# Editing a minibinder against a DUF4440 domain-containing protein

The target is a DUF4440 domain-containing protein from Gemmatimonadota.

Target sequence: MRALMMASIALTVVAGPLLGQSEALAEAGEVARDAWQRQATAVMMEQATRGIRVQLPGADPSAALSRKQGAALLTEYLSGAVEVETTVRTARVVAAGRGYVELRRRYRVAGTEEIRTETILLGYREEGDRWVLAELRITRN

Starting binder sequence: NDLGGPPLTDELREILLVKILGSDHDKMSDAEIRAMLFDALPDKLTDEDKAHVVSKFLRFFSGQDQ

Structure prediction before any mutation:
């Protein structure tokens, strides 16, 4: 490790490599939370596997989608909403190399004062040393 | 409609989320998934109540809950 910039880099590097599976999943969940808050659908899909499955409320799961197809699908779904607040409810490793993140999303229906809440379930699988989003389900509370 | 059986509490929902999202559920039949979820539920529930809880969970998980 080097000097004070090294101390900052070393702290960042030491903190990064020492993050466990559950801490790395929580970090992935925070990235997702921010992307959902901002409707950044390309960012949502950057962590996705090729062949991600997406399930919108009241619909059957999609066929396996490319990242680009997934982003387009979510952009269309989100087009009538103004985001209010998205929070992480749970980030949990559930088996070797498998985890999930649950987001609570609040949004306003554009052109109205109606606020809606929905749950976003993000299923992750570990590939190499990173968490990859394999499935995404949106459910109404 | 929630017409019967115990409610899908947060505790029960989490138990079933852990089980299904920790599995290869995309390679399992509906019957295999139901059996797996049924077996994960606390023994203090009757078999009838377990079946109702599994059905409520699967409506939630599939986005079919109205």
């Amino acid at each position: 490790m080097r000097a004070l910039m090294m101390a900052s880099i070393a702290l960042t590097v030491v903190a990064g490599p020492l993050l466990g599976q559950s801490e790395a999943l929580a970090e992935a969940g925070e990235v997702a939370r921010d992307a959902w808050q901002r409707q950044a659908t390309a960012v949502m899909m950057e962590q996705a596997t090729r062949g991600i499955r997406v399930q919108l409320p009241g619909a059957d799961p999609s066929a396996a989608l490319s990242r680009k197809q997934g982003a387009a699908l979510l952009t269309e779904y989100l087009s009538g909403a103004v985001e209010v607040e998205t929070t992480v409810r749970t980030a949990r490793v559930v088996a070797a190399g498998r985890g999930y993140v649950e987001l609570r999303r609040r949004y306003r229906v554009a052109g109205t004062e109606e606020i809606r809440t929905e749950t976003i379930l993000l299923g992750y699988r570990e590939e190499g040393d990173r968490w990859v989003l394999a499935e995404l389900r949106i459910t109404r509370n | 409609n929630d017409l019967g059986g115990p409610p899908l509490t947060d505790e029960l929902r989490e138990i079933l989320l852990v089980k299904i999202l920790g599995s290869d559920h995309d390679k399992m039949s509906d019957a295999e998934i139901r059996a797996m979820l049924f077996d994960a539920l606390p023994d203090k529930l009757t078999d009838e109540d377990k079946a109702h809880v599994v059905s409520k969970f699967l409506r939630f998980f599939s986005g079919q809950d109205q």

All structures and binding changes described here are computed by a model, not measured.

## 1. R13H

Arg13, in the binder's first helix, forms a salt bridge with the target's Glu102 while lying near its like-charged Arg89. According to the model, R13H likely diminishes binding sharply.

His13 makes no lasting contact, and the binder's Asp10 loses its salt bridge to Arg89. Histidine, shorter and mostly uncharged, probably cannot replace arginine as a partner for Glu102. The starting sequence remains the working design.

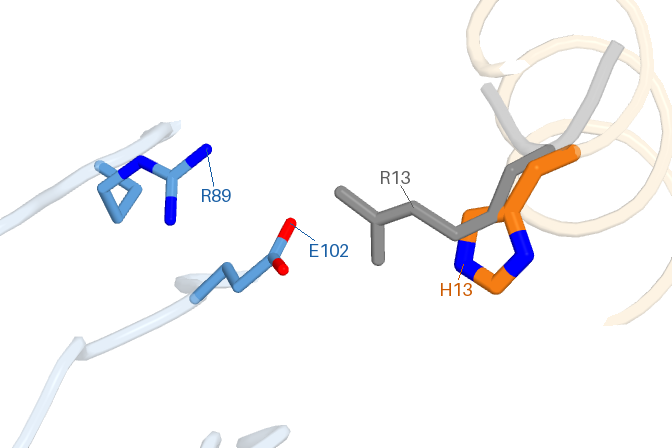
R13H beside the target's Arg89 and Glu102, with the old side chain gray, the new one orange and target residues blue. Throughout, dashed lines are the polar contacts of just the one model drawn; a bond that most other predictions lack is treated as absent in the text.

## 2. L21F

The binder's Leu21, further along helix 1, rests against the target's Tyr100. The L21F mutant is predicted to be a better binder.

Phe21 keeps that contact and also reaches the target's Leu121, Gly123 and Glu135. Glycine's lack of a side chain leaves room on the strand surface, which the ring probably fills better than leucine does. L21F enters the working design.

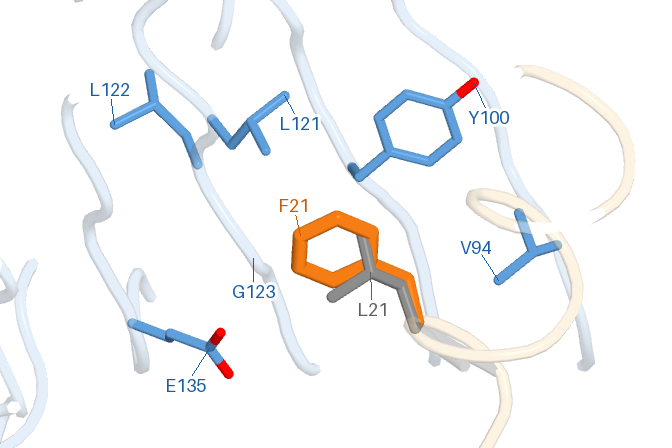
L21F among the target's Tyr100, Leu121, Gly123 and Glu135.

## 3. E48K

Glu48, in the binder's third helix, has no regular contact with the target. If E48K is introduced, binding is expected to stay about the same.

Lys48 also stays clear, which probably explains why reversing the charge matters so little. The edit is not kept.

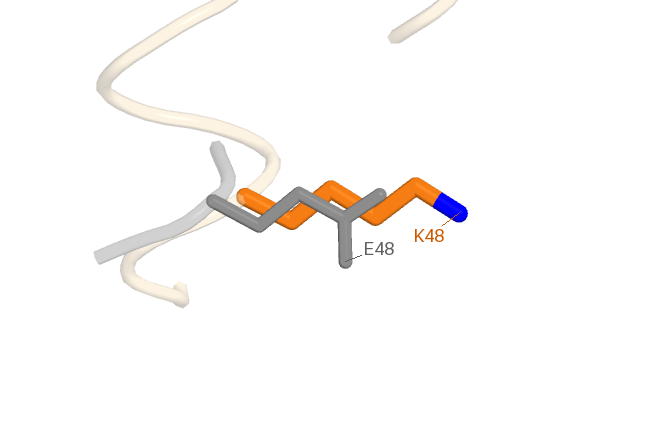
E48K, with no target residue near enough to draw.

## 4. F21V, F61E and S62D

The binder's Phe21 covers the patch around the target's Tyr100. In helix 3, Phe61 lies against the target's Leu121 and Arg137, with a backbone hydrogen bond to the latter, and Ser62 has one to the target's Gln55. Together, these edits are predicted to leave the binder far less able to bind.

The model cannot place the mutant reliably. Removing both aromatic rings plausibly costs much nonpolar packing, though no edit can be blamed separately. The working design stands.

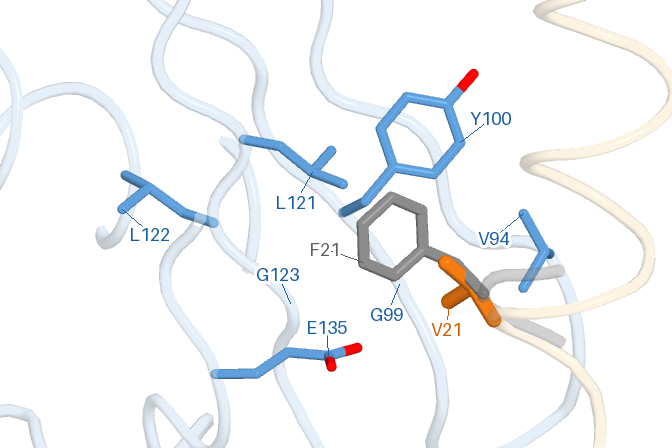
F21V near the target's Tyr100, Leu121, Gly123 and Glu135.

## 5. D65N

Asp65, in the binder's tail, only grazes the target's Arg140. The model indicates that D65N likely weakens binding greatly.

No dependable bound structure emerges. The edit removes a negative charge near an arginine, but so faint a contact does not explain so large a change. Asp65 stays.

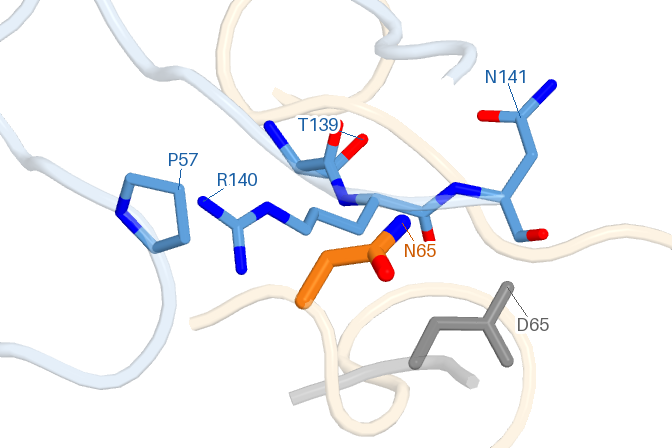
D65N laid onto the working design's pose, near the target's Pro57, Thr139, Arg140 and Asn141.

## 6. L17E, D24V and D26E

The binder's Leu17 sits against the target's Tyr100 and Leu121. In the loop after helix 1, Asp24 pairs with the target's Arg98, while Asp26 has no consistent partner. This mutant is probably a much worse binder, the model suggests.

Its position on the target is uncertain. Putting a charge on a nonpolar patch and removing a salt bridge could both contribute. None of the edits is kept.

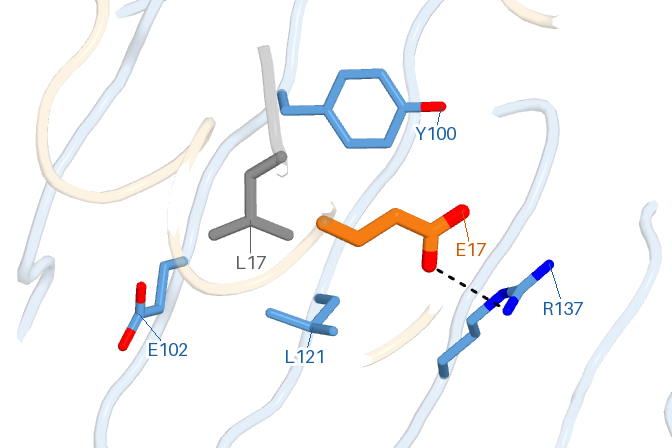
L17E near the target's Tyr100, Glu102, Leu121 and Arg137.

## 7. S23P, F60Y and S62A

The binder's Ser23 and Ser62 make backbone hydrogen bonds with the target's Arg98 and Gln55, respectively, and Phe60 nestles against the target's Thr119, Leu121 and Thr139. With these edits introduced, predicted binding weakens greatly.

The model settles on no trustworthy arrangement. Proline may distort the loop, or tyrosine's hydroxyl may fit poorly, but their effects cannot be separated. The working design is unchanged.

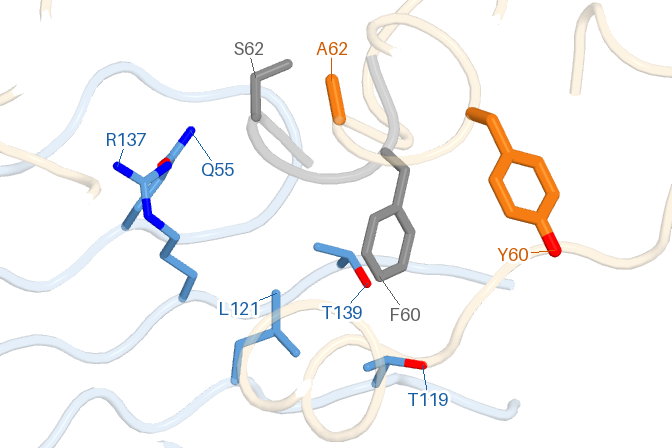
F60Y and S62A laid onto the working design's pose, near the target's Gln55, Thr119, Leu121 and Thr139.

## 8. L17F, F60M and F61D

The binder's Leu17, Phe60 and Phe61 all touch the target's Leu121 from their two helices. This mutant is predicted to be far less able to bind.

Phe17 preserves leucine's contacts, but Met60 disengages. Asp61 gives up packing, gaining a salt bridge to the target's Arg137 and a backbone hydrogen bond with its Gln55. The binder's Asp10 and Arg13 also lose their salt bridges. A new charge pair apparently cannot offset these combined losses, and the mutant is dropped.

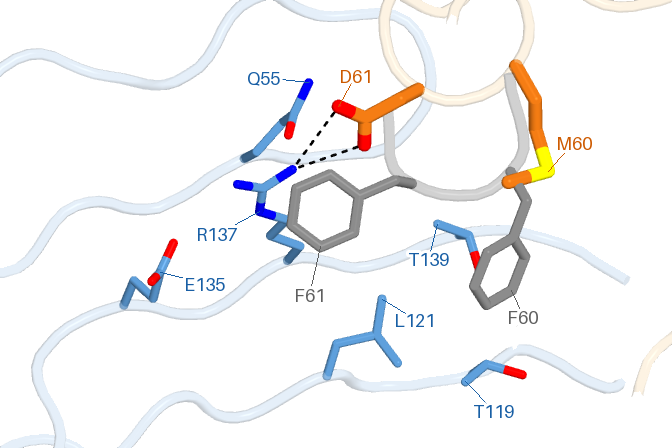
F61D and F60M near the target's Gln55, Thr119, Leu121, Arg137 and Thr139.

## 9. D10N, F21W and F61L

The binder's Asp10 pairs with the target's Arg89, Phe21 covers the Tyr100 patch, and Phe61 leans on the target's Leu121 and Arg137. From what the model says, these edits likely reduce binding severely.

Asn10 and Leu61 only brush the target. Trp21 retains most of phenylalanine's contacts but misses Leu121, and the binder's Phe60 leaves the target's Thr119. Hydrophobicity alone may be insufficient without the matching shape, although the lost charge could also matter. The edits are discarded.

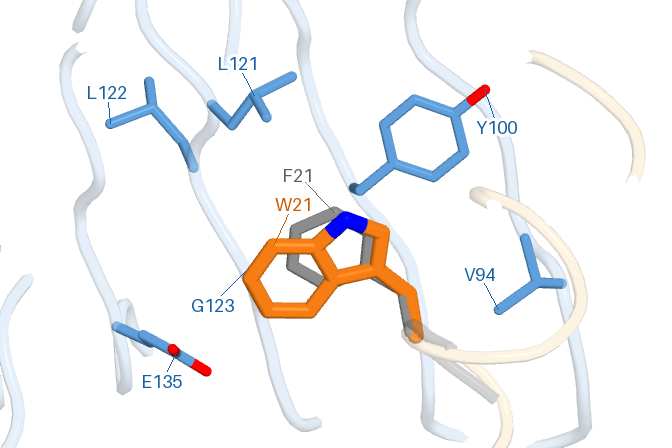
F21W among the target's Tyr100, Leu121, Gly123 and Glu135.

## 10. D10E

The binder's Asp10, early in helix 1, forms a salt bridge with the target's Arg89. D10E is probably a neutral change for predicted binding.

Glu10 maintains the bridge, suggesting that either acid can reach. The binder's Asp26 gains a salt bridge to the target's Arg125, and Phe61 a backbone hydrogen bond with the target's Gln55, without evident benefit. Asp10 stays.

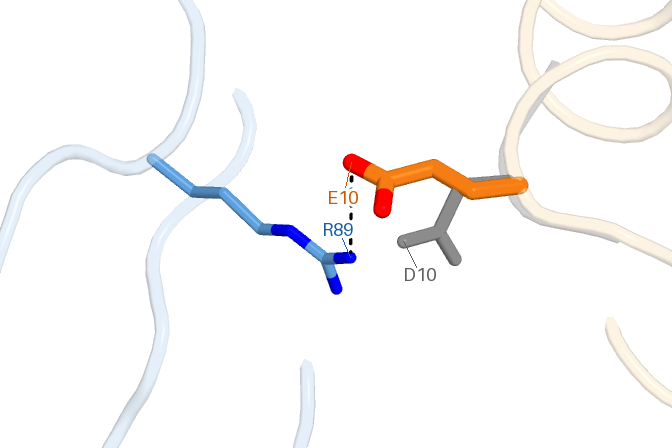
D10E beside the target's Arg89.

## 11. V18E

Val18, in the binder's first helix, touches the target's Val94. If V18E is introduced, binding is expected to weaken.

Glu18 still meets Val94 and forms a salt bridge with the target's Arg92, but the binder's Glu14 loses its own bridge to that arginine. The edit seems merely to exchange one charge pair for another while putting an acid beside a nonpolar residue. Val18 is retained.

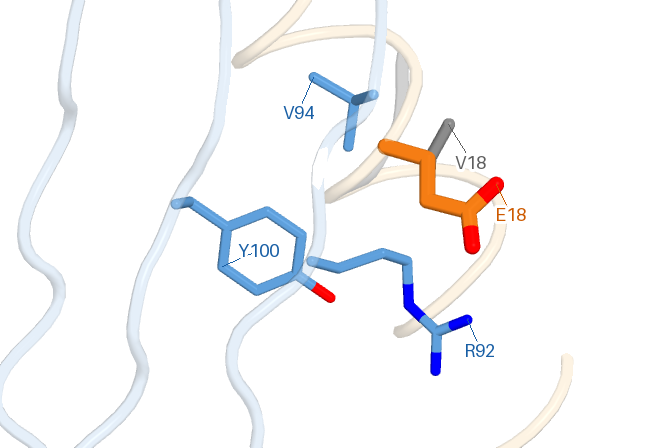
V18E near the target's Arg92, Val94 and Tyr100.

## 12. E14D, G22A and L45Y

The binder's Glu14 lies along the target's Arg92 and pairs with its charge. Gly22 skims the target's Val94 and Arg98, and the loop residue Leu45 has no steady partner. The mutant is predicted to be better able to bind.

Asp14 switches to the target's Arg89, despite approaching its like-charged Glu102. Ala22 settles against Val94, while Tyr45 remains off the interface. The binder's Phe61 adds a backbone hydrogen bond with the target's Gln55, and Arg13 nears the target's Arg104. Alanine's added methyl group and preference for helices may help, as may the new pairing, but no edit is isolated. All three enter the working design.

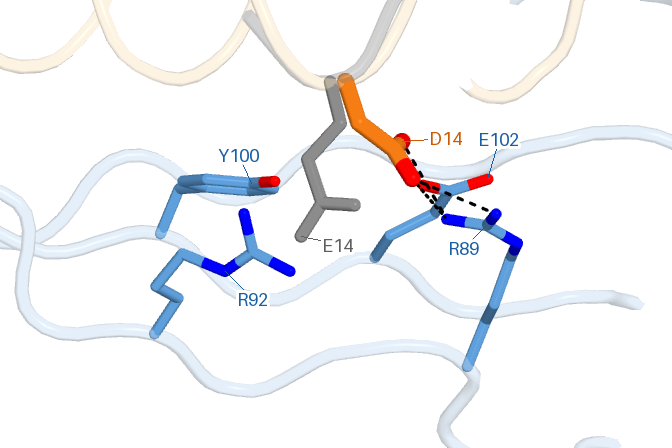
E14D among the target's Arg89, Arg92, Tyr100 and Glu102.

## 13. R13T, F21A and D24A

The binder's Arg13 and Asp24 pair with the target's Glu102 and Arg98, respectively, and Phe21 sits between them on the Tyr100 patch. The model suggests that these edits greatly diminish binding.

It finds no convincing placement for the mutant. The smaller side chains probably surrender both charge pairing and central packing. The working design stands.

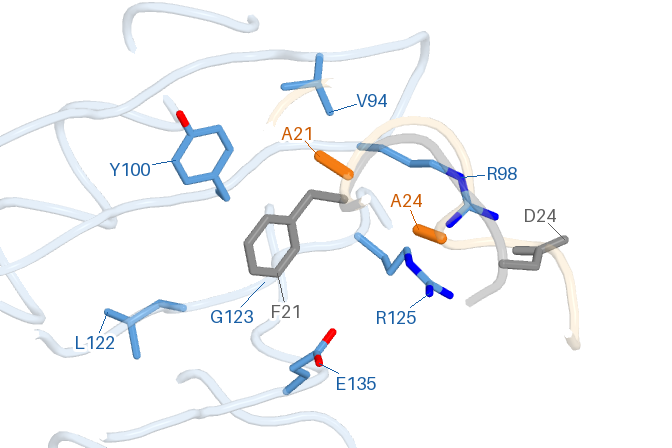
F21A and D24A laid onto the working design's pose, near the target's Arg98, Tyr100, Gly123 and Glu135.

## 14. R13Q, S23E and F61Q

The binder's Arg13 pairs with the target's Glu102, Ser23 hydrogen-bonds to its Arg98, and Phe61 combines packing on its Leu121 and Arg137 with backbone hydrogen bonds. This mutant is predicted to be a much worse binder.

Gln13 finds no partner, and Glu23 and Gln61 make only glancing contact. The binder's Phe60 also slips off Leu121. A new salt bridge from the binder's Asp26 to the target's Arg53 apparently cannot compensate, and the mutant is set aside.

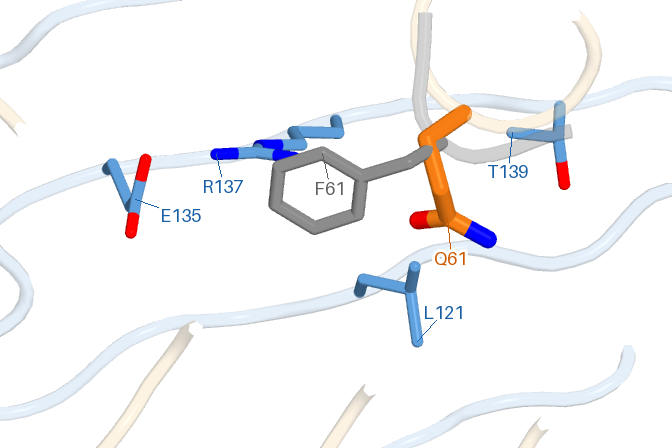
F61Q near the target's Leu121, Glu135, Arg137 and Thr139.

## 15. D14Y

The binder's Asp14 pairs with the target's Arg89, close to its Glu102. With D14Y in place, binding is predicted to weaken.

Tyr14 only grazes the target's Thr90 and Tyr100. Losing the salt bridge probably outweighs any relief from repulsion by Glu102, and the ring gains little packing. Asp14 stays.

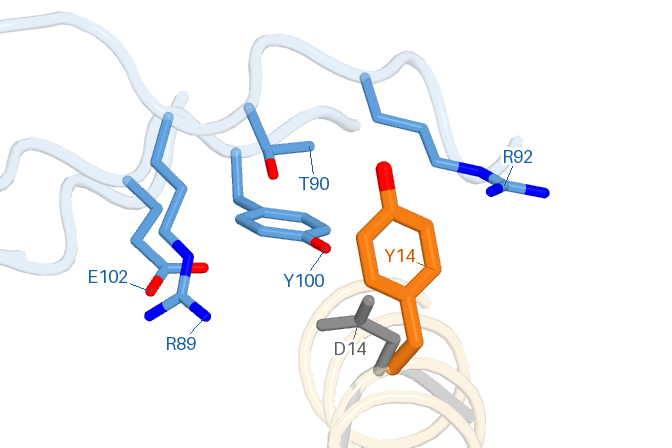
D14Y near the target's Arg89, Thr90, Tyr100 and Glu102.

## 16. D65N

The binder's Asp65 still makes light contact with the target's Arg140. In the present working design, D65N is predicted to leave the binder about as able to bind.

Asn65 keeps that light contact, although the binder's Phe61 loses its hydrogen bond with the target's Gln55. The contrast with mutant 5 suggests that the earlier loss depended on the surrounding sequence or on modelling uncertainty. The edit is not kept.

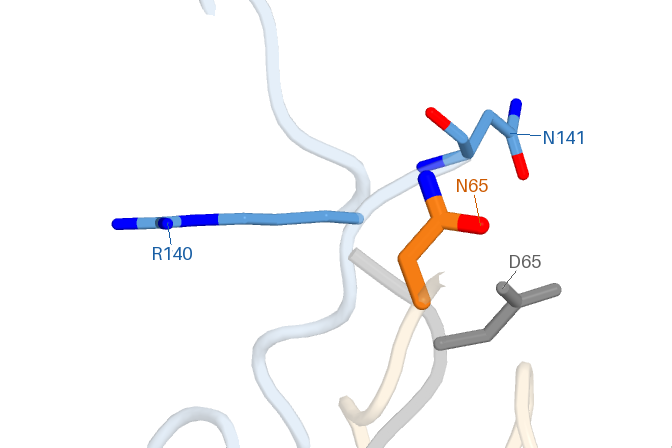
D65N beside the target's Arg140 and Asn141.

## 17. D14E, L17F and F61M

The binder's Asp14 pairs with the target's Arg89, Leu17 touches its Tyr100 and Leu121, and Phe61 rests on its Leu121 and Arg137. By the model's account, these edits likely lower binding substantially.

Glu14 returns to the target's Arg92, and Phe17 keeps leucine's contacts. Met61 still packs but lacks the backbone hydrogen bonds to the target's Gln55 and Arg137, while the binder's Phe60 loses Leu121. Helix 3 may be seated less well, though the responsible edit is unclear. None is adopted.

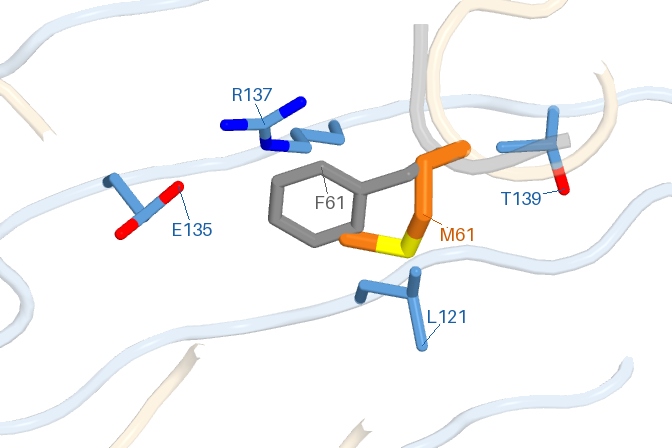
F61M near the target's Leu121, Glu135, Arg137 and Thr139.

## 18. D10E

The binder's Asp10 now only brushes the target's Arg89. D10E is probably neutral for binding, the model indicates.

The longer Glu10 restores the salt bridge, which may add little because the binder's Asp14 already engages that arginine. The edit is not kept.

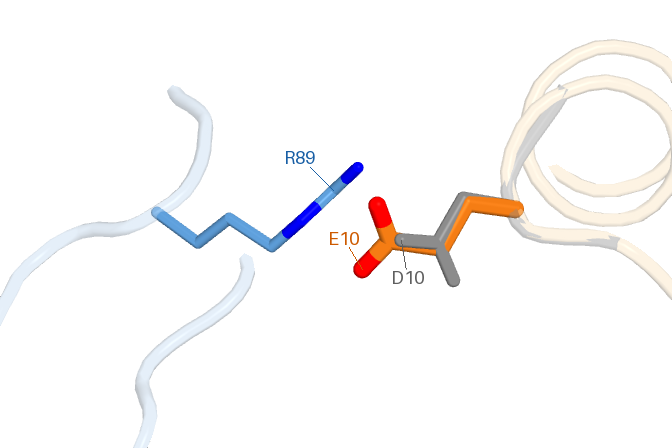
D10E next to the target's Arg89.

## What the target favors

The best design carries E14D, L21F, G22A and L45Y. It is predicted to bind far better than the starting sequence, with a confidently modelled interface.

Final binder sequence: NDLGGPPLTDELRDILLVKIFASDHDKMSDAEIRAMLFDALPDKYTDEDKAHVVSKFLRFFSGQDQ

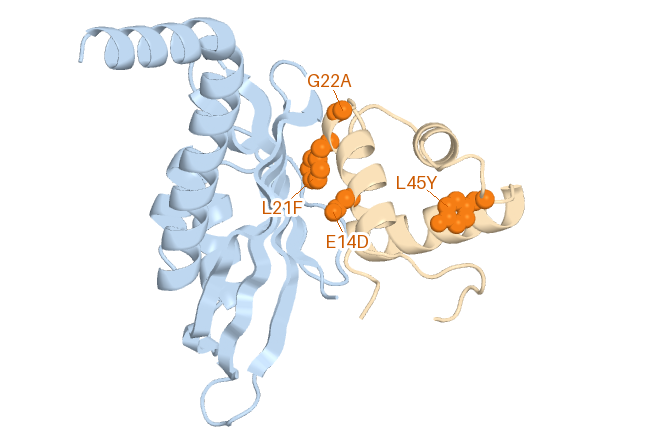
The final complex, with the target pale blue, the binder pale orange and side chains that differ from the start as orange spheres.

The predictions favor nonpolar packing across the target's strands. Phenylalanine at binder position 21, the best-supported choice, spans the target's Tyr100, Leu121, Gly123 and Glu135. The binder's Leu17 adjoins it, while Val18 and Ala22 cover the target's Val94. Phenylalanines at binder positions 60 and 61 cover the target's Leu121, Arg137 and Thr139. Every mutant replacing either fares much worse in the model, though always alongside other edits.

Around this core, the predictions favor arginine at binder position 13 for the target's Glu102 and an acid at 14, aspartate in the best design, for its Arg89. The binder's loop residues Ser23 and Asp24 engage the target's Arg98, and His25 hydrogen-bonds to its Glu135. Backbone hydrogen bonds from binder residues 60 to 63 hold the other edge, at the target's Gln55, Gly58, Arg137 and Thr139.

The predictions argue against losing the charge at binder position 13 or 14, putting an acid at 18, or making the core side chains smaller or polar. Extra salt bridges offer no reliable gain, even on this arginine-rich surface.